# Mutating a minibinder against acyl carrier protein

The target is acyl carrier protein from Pseudomonadota: MTLVSPDQALATLTEVFREVFDEEGIVLTLETTADDIEEWDSLNQIKLIISCEKAFDIRLKPREINGLQNVGEMVDHLVRHFSGA

The starting binder has 71 residues: SLPKYIMKKFEEKAKEGKDAGAKFIADVIFKALAAGGISPDMKKVIKKMLKIYLKKFNDEEIVDALLRMLQ

In silico complex, binder last:
Amino acid sequence: MTLVSPDQALATLTEVFREVFDEEGIVLTLETTADDIEEWDSLNQIKLIISCEKAFDIRLKPREINGLQNVGEMVDHLVRHFSGA
Amino acid sequence: SLPKYIMKKFEEKAKEGKDAGAKFIADVIFKALAAGGISPDMKKVIKKMLKIYLKKFNDEEIVDALLRMLQ
């Protein structure tokens, strides 16, 4: 079982976003929100979840990610998941 | 009734295409989650939409992801 650092999580999420939005120019920061990405609608949110689950080899539950406001909170969630908490 | 209204709107969106249909189902799910959760009755409506969607478009991956959001 491999631990995931915040930097590794952010890098992987950046690749996930680039693939889902078909935009190689996307650069994620911990402050990135849905308002920063024009095409981040409900469908693309589901596609992000699918691609994220594949990239990290995990399962995400609605209550685990509901209310996350930015990429930084998602990074924190992922890091905690791999720490066994 | 609300279930009939939702189903009619879904059928209209699914006629527009695969992405419009999936977006409609996702919108219903995320609105329910924002309101505090998905009631058993709403789960039944969403599952019915997903069965119709799967039969029409055969996209197992998106259907599985949307079903898992109901957990």

The site centres on a target helix bearing hydrophobic L43, I46, I49 and I50, bordered by polar S42 and charged D41, E53, K54 and R59. The binder meets it with helices 2 and 4. All structures and binding effects here come from computer models of the interface, not from measurements.

Each design mutates the working design, the best so far, and replaces it only if predicted to be better.

## 1. D to Q at position 27

Binder D27 hydrogen-bonds to target S42. Incorporating glutamine is predicted to reduce affinity. Q27 only grazes the serine, suggesting that the shorter, charged aspartate is better placed to accept this bond.

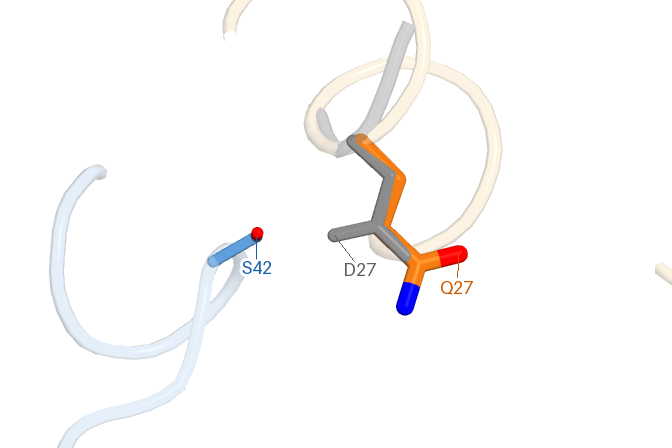
D to Q at position 27, with the old side chain gray, the new one orange and target S42 blue. Only one of the repeated predictions is pictured each time, with dashes for its possible hydrogen bonds; the discussion ignores those that don't recur across predictions.

## 2. L to P at position 2, Y to E at position 5

Neither helix 1 residue has a lasting target contact. Owing to these mutations, the modelled complex strengthens, and both enter the working design. The new residues also stay off the target, while binder D19 gains a salt bridge to target K47 and binder L33 leaves target P62. The benefit may be indirect and cannot be assigned to either mutation.

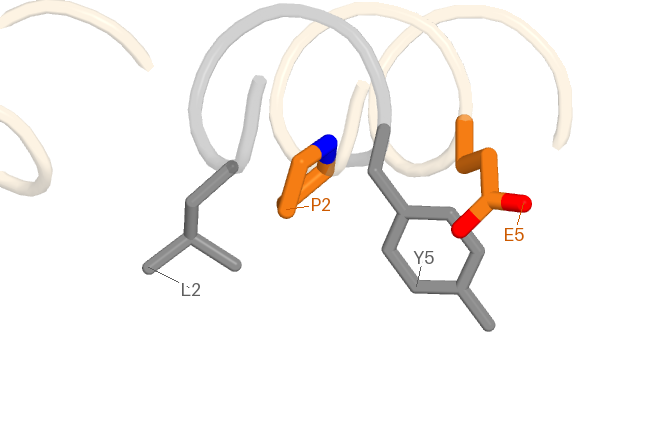
L to P at position 2 and Y to E at position 5, with no target residue near enough to draw.

## 3. K to Y at position 23, E to L at position 61

Binder K23 rests against target D41 and L43, while binder E61 touches target I50 and pairs with K54. The double substitution greatly reduces predicted affinity. The binder docks differently, with Y23 on target K47 and I50, and L61 near target I49 and P62. Losing two charges that complement the site may undermine the original orientation.

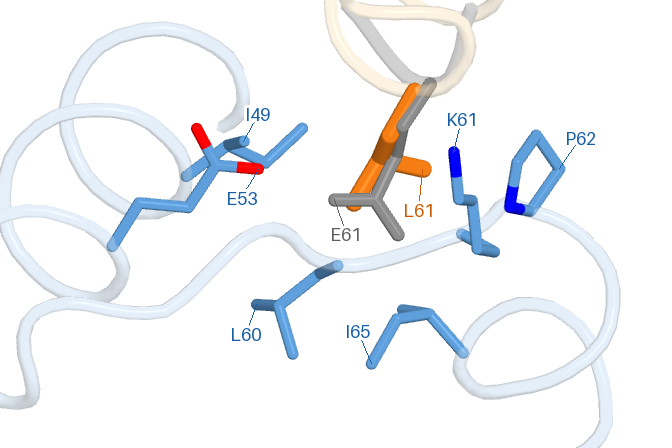
E to L at position 61, with the old binder overlaid on the new pose near target I49, L60, P62 and I65.

## 4. A to Q at position 32

Binder A32 makes no consistent target contact. The mutation has essentially no effect on predicted binding, so alanine stays. Glutamine does not engage the target either, which probably explains the tolerance.

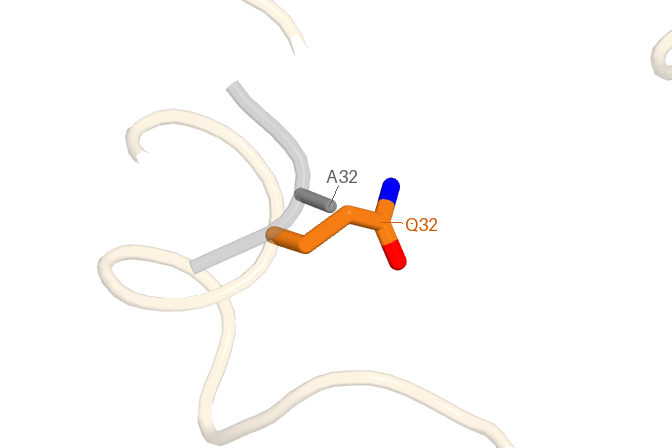
A to Q at position 32, with no target residue close enough to show.

## 5. F to N at position 30

Binder F30 lies across target S42, Q45 and I46. As a result of the mutation, computed affinity decreases. N30 merely brushes target S42 and N66; a small polar amide probably cannot replace the ring's broad nonpolar surface.

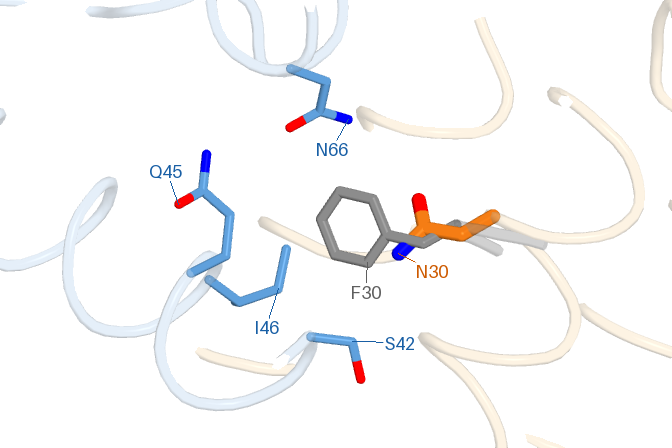
F to N at position 30, beside target S42, Q45, I46 and N66.

## 6. A to V at position 65

Binder A65 touches target I50. In the valine variant, the predicted interaction is strengthened, and V65 joins the working design. It reaches target I46, I49 and I50, so its extra methyl groups likely fill space over this hydrophobic patch. Binder M69 leaves target I46, but its backbone hydrogen-bonds to target R63, which binder L33 now also touches.

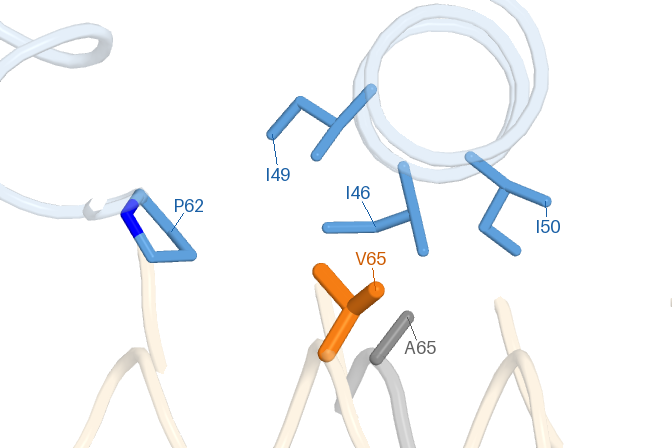
A to V at position 65, among target I46, I49, I50 and P62.

## 7. L to Y at position 33

Binder L33 leans on target R63. Incorporating tyrosine is expected to reduce affinity. Y33 finds no stable contact, and the backbone bond from binder M69 to target R63 disappears. The larger ring may fit this edge poorly.

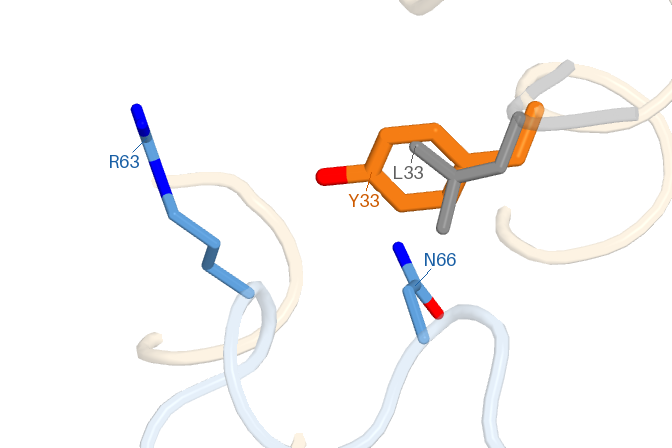
L to Y at position 33, near target R63 and N66.

## 8. F to L at position 30, R to A at position 68

Binder F30 now covers target S42, Q45, I46 and N66. Binder R68 forms a salt bridge with target E53, hydrogen-bonds to the target's L60 backbone, and lies against its P62 and like-charged R59.

Owing to these mutations, the modelled complex weakens sharply. L30 keeps only target S42, A68 keeps only target P62, and binder D64 loses its salt bridge to target R59. Lost packing and lost polar bonds may both contribute.

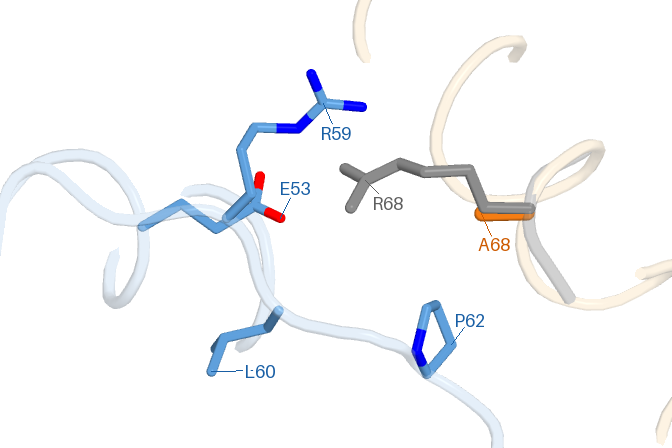
R to A at position 68, with target E53, R59, L60 and P62.

## 9. A to S at position 22, R to K at position 68

Binder A22 grazes target L43, while binder R68 links target E53 and L60. The paired substitution greatly reduces predicted affinity. S22 sits much as alanine does, but K68 makes neither bond and remains near positive target R59. Charge alone seems unable to replace arginine's branched hydrogen-bonding tip, although the serine may share the blame.

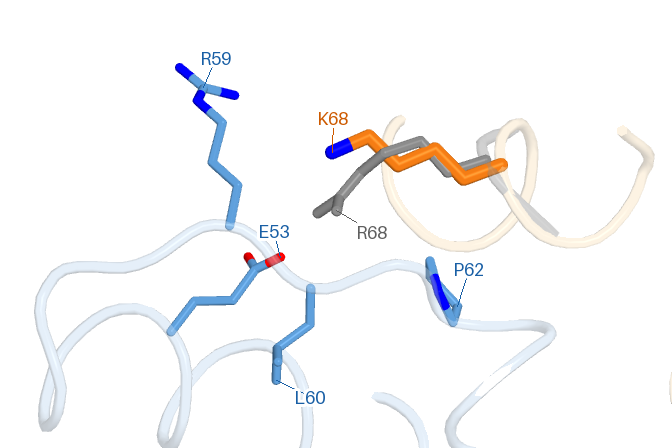
R to K at position 68, beside target E53, R59, L60 and P62.

## 10. F to D at position 30, R to Q at position 68

Binder F30 covers the surface around target I46, and binder R68 bonds to target E53 and L60. Together the mutations severely weaken predicted binding. D30 scarcely reaches target S42, and Q68 retains only target P62. Both binder helices probably lose part of their grip.

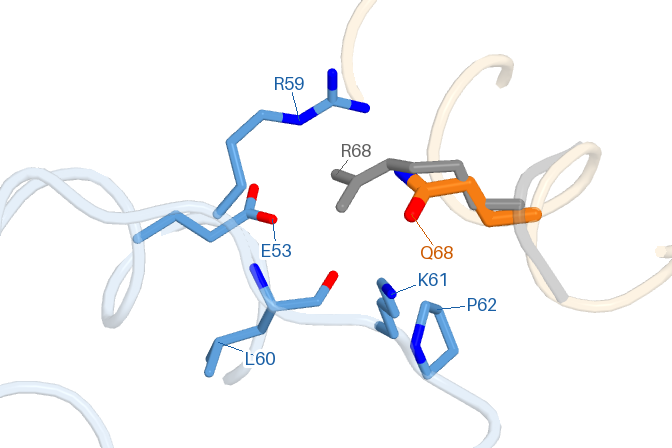
R to Q at position 68, near target E53, R59, L60 and P62.

## 11. K to E at position 4

Binder K4, in helix 1, has no regular target partner. After this charge reversal, computed affinity holds, and the mutation is not kept. E4 also stays clear of the target, so charge here seems to matter little.

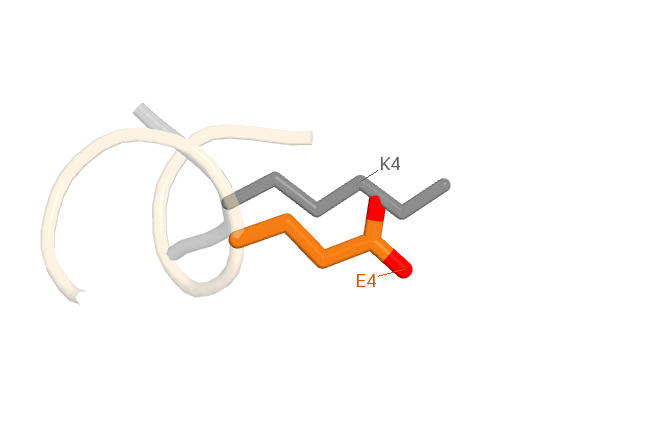
K to E at position 4, with no target residue within drawing range.

## 12. D to Q at position 19, F to M at position 30

Binder D19 touches target L43 and pairs with K47; binder F30 spans target S42, Q45, I46 and N66. In this variant, the predicted interaction is roughly preserved, leaving the working design unchanged. Q19 keeps target L43 and hydrogen-bonds to K47, while M30 retains target Q45 and N66. Each plausibly fills part of the old role, though opposing effects could be cancelling.

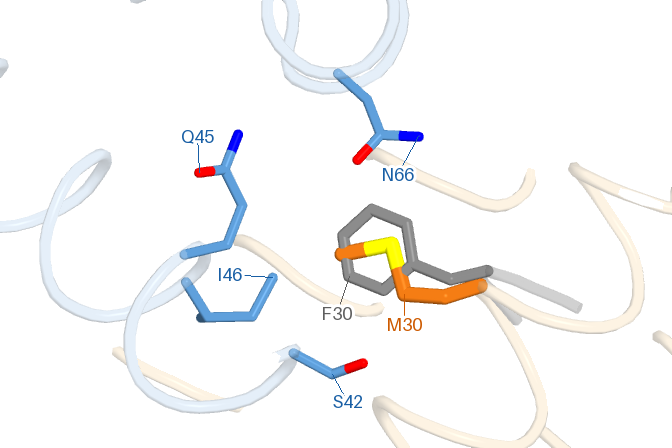
F to M at position 30, with target S42, Q45, I46 and N66.

## 13. E to Y at position 61, R to E at position 68

Binder E61 and R68 form salt bridges with target K54 and E53, respectively. Incorporating both mutations is predicted to reduce affinity steeply. Y61 rests on target I50 and K54, and E68 pairs with target R59, but both original bridges vanish, as does that of binder D64. The new charge pair apparently cannot repay these losses.

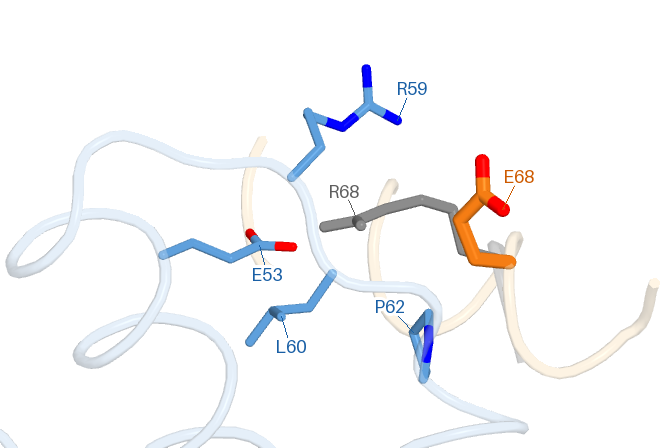
R to E at position 68, among target E53, R59, L60 and P62.

## 14. R to G at position 68

Binder R68 engages target E53 and the stretch from R59 to P62. Owing to the mutation, the modelled complex weakens. G68 only skims target P62 and R63. This single change suggests that arginine itself contributes, though glycine may also loosen the helix.

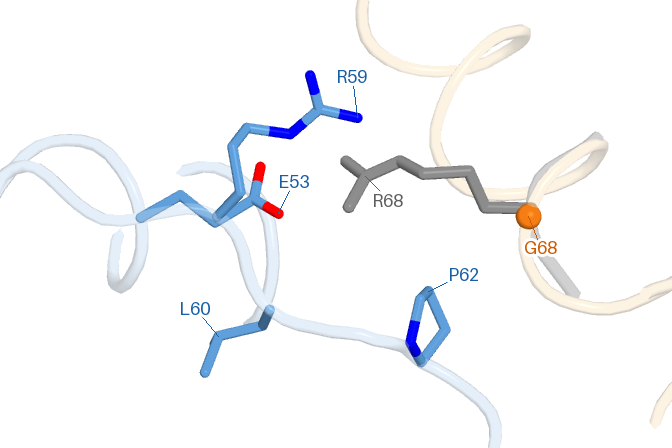
R to G at position 68, with target E53, R59, L60 and P62.

## 15. K to V at position 23

Binder K23 lies along target D41 and L43. The valine substitution reduces predicted affinity. V23 keeps only the leucine contact, and binder D19 loses its bridge to target K47. Lysine's reach and positive charge probably suit the nearby target aspartate better.

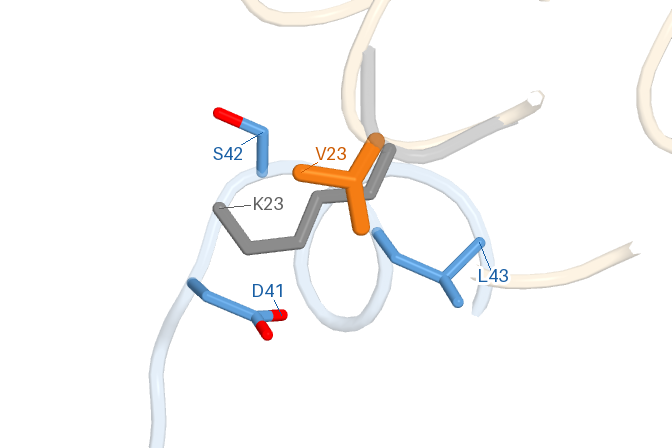
K to V at position 23, beside target D41, S42 and L43.

## 16. K to N at position 23

The starting point is again binder K23 against target D41 and L43. Asparagine weakens predicted binding. N23 still touches target L43 and hydrogen-bonds to the target backbone at S42 and L43, but loses D41. New hydrogen bonds may not pay when they merely replace bonds to water.

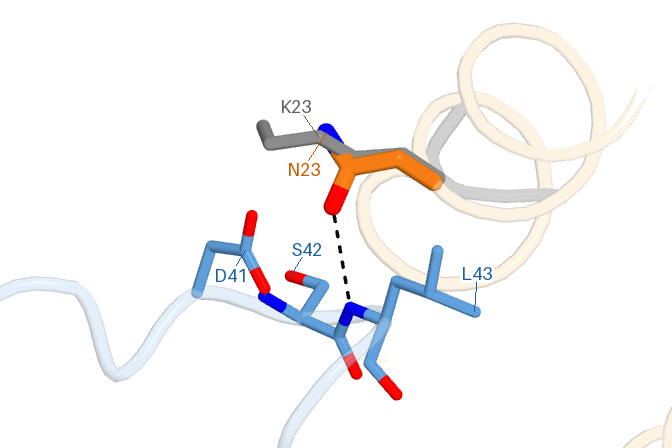
K to N at position 23, near target D41, S42 and L43.

## 17. A to I at position 26

Binder A26 sits against target S42. With isoleucine, computed affinity holds about level, so alanine remains. I26 also reaches target L43 and I46, while binder F30 loses target Q45. The contacts do not clearly explain why the added packing brings no gain.

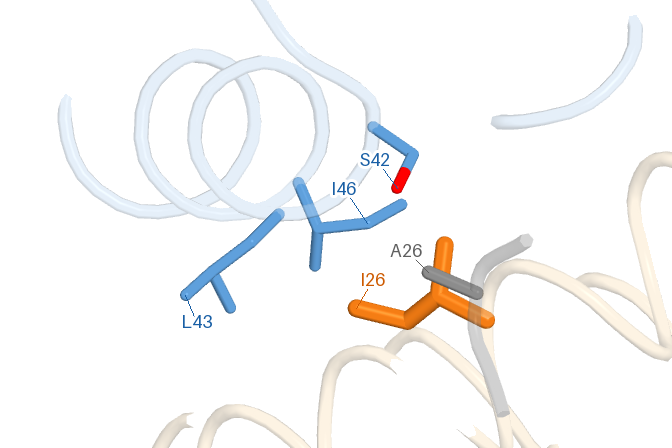
A to I at position 26, with target S42, L43 and I46.

## 18. V to F at position 65

Binder V65 nestles among target I46, I49 and I50. In the phenylalanine variant, the predicted interaction is greatly weakened. F65 touches the same isoleucines, but binder F30, L33 and D64 lose target Q45, R63 and R59, respectively. The ring is probably too bulky to let the surrounding interface close.

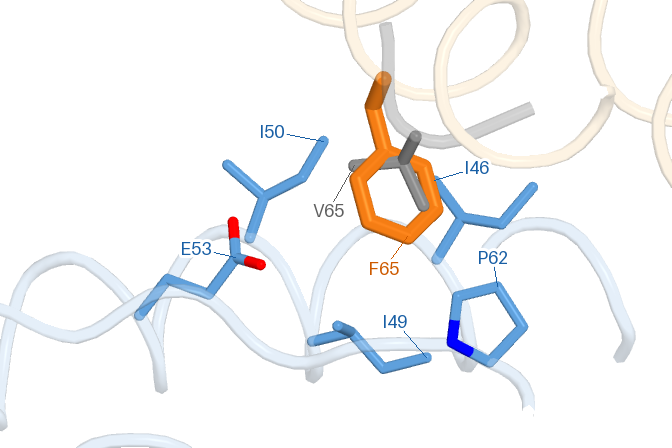
V to F at position 65, among target I46, I49, I50, E53 and P62.

## The final design

Design 6 is the best overall, predicted to bind far better than the start. It carries L to P at position 2, Y to E at position 5 and A to V at position 65.

Its sequence is: SPPKEIMKKFEEKAKEGKDAGAKFIADVIFKALAAGGISPDMKKVIKKMLKIYLKKFNDEEIVDVLLRMLQ

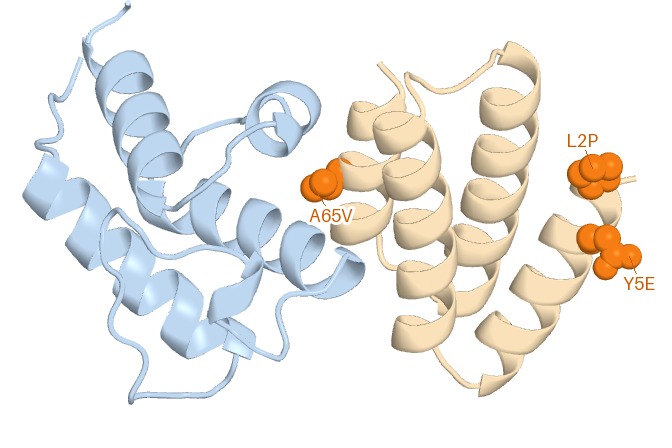
The final complex, with the target pale blue, the binder pale orange and the mutated side chains as orange spheres.

## What this target wants

The predictions favor a compact hydrophobic residue at binder position 65, over the target's isoleucines: valine beats both alanine and phenylalanine. Position 30 appears to want a large nonpolar side chain, with methionine tolerated in one paired design.

Around this core, they favor arginine at 68 for target E53 and the L60 backbone, aspartate at 27 for target S42, lysine at 23 beside target D41, and leucine at 33 against target R63. Binder D19, E61 and D64 complement target K47, K54 and R59, though none is tested alone. P2 and E5 are favored as a pair without steady target contact.

The models argue against replacing R68, shortening K23, making position 30 small and polar, or placing aromatic rings at 33 or 65.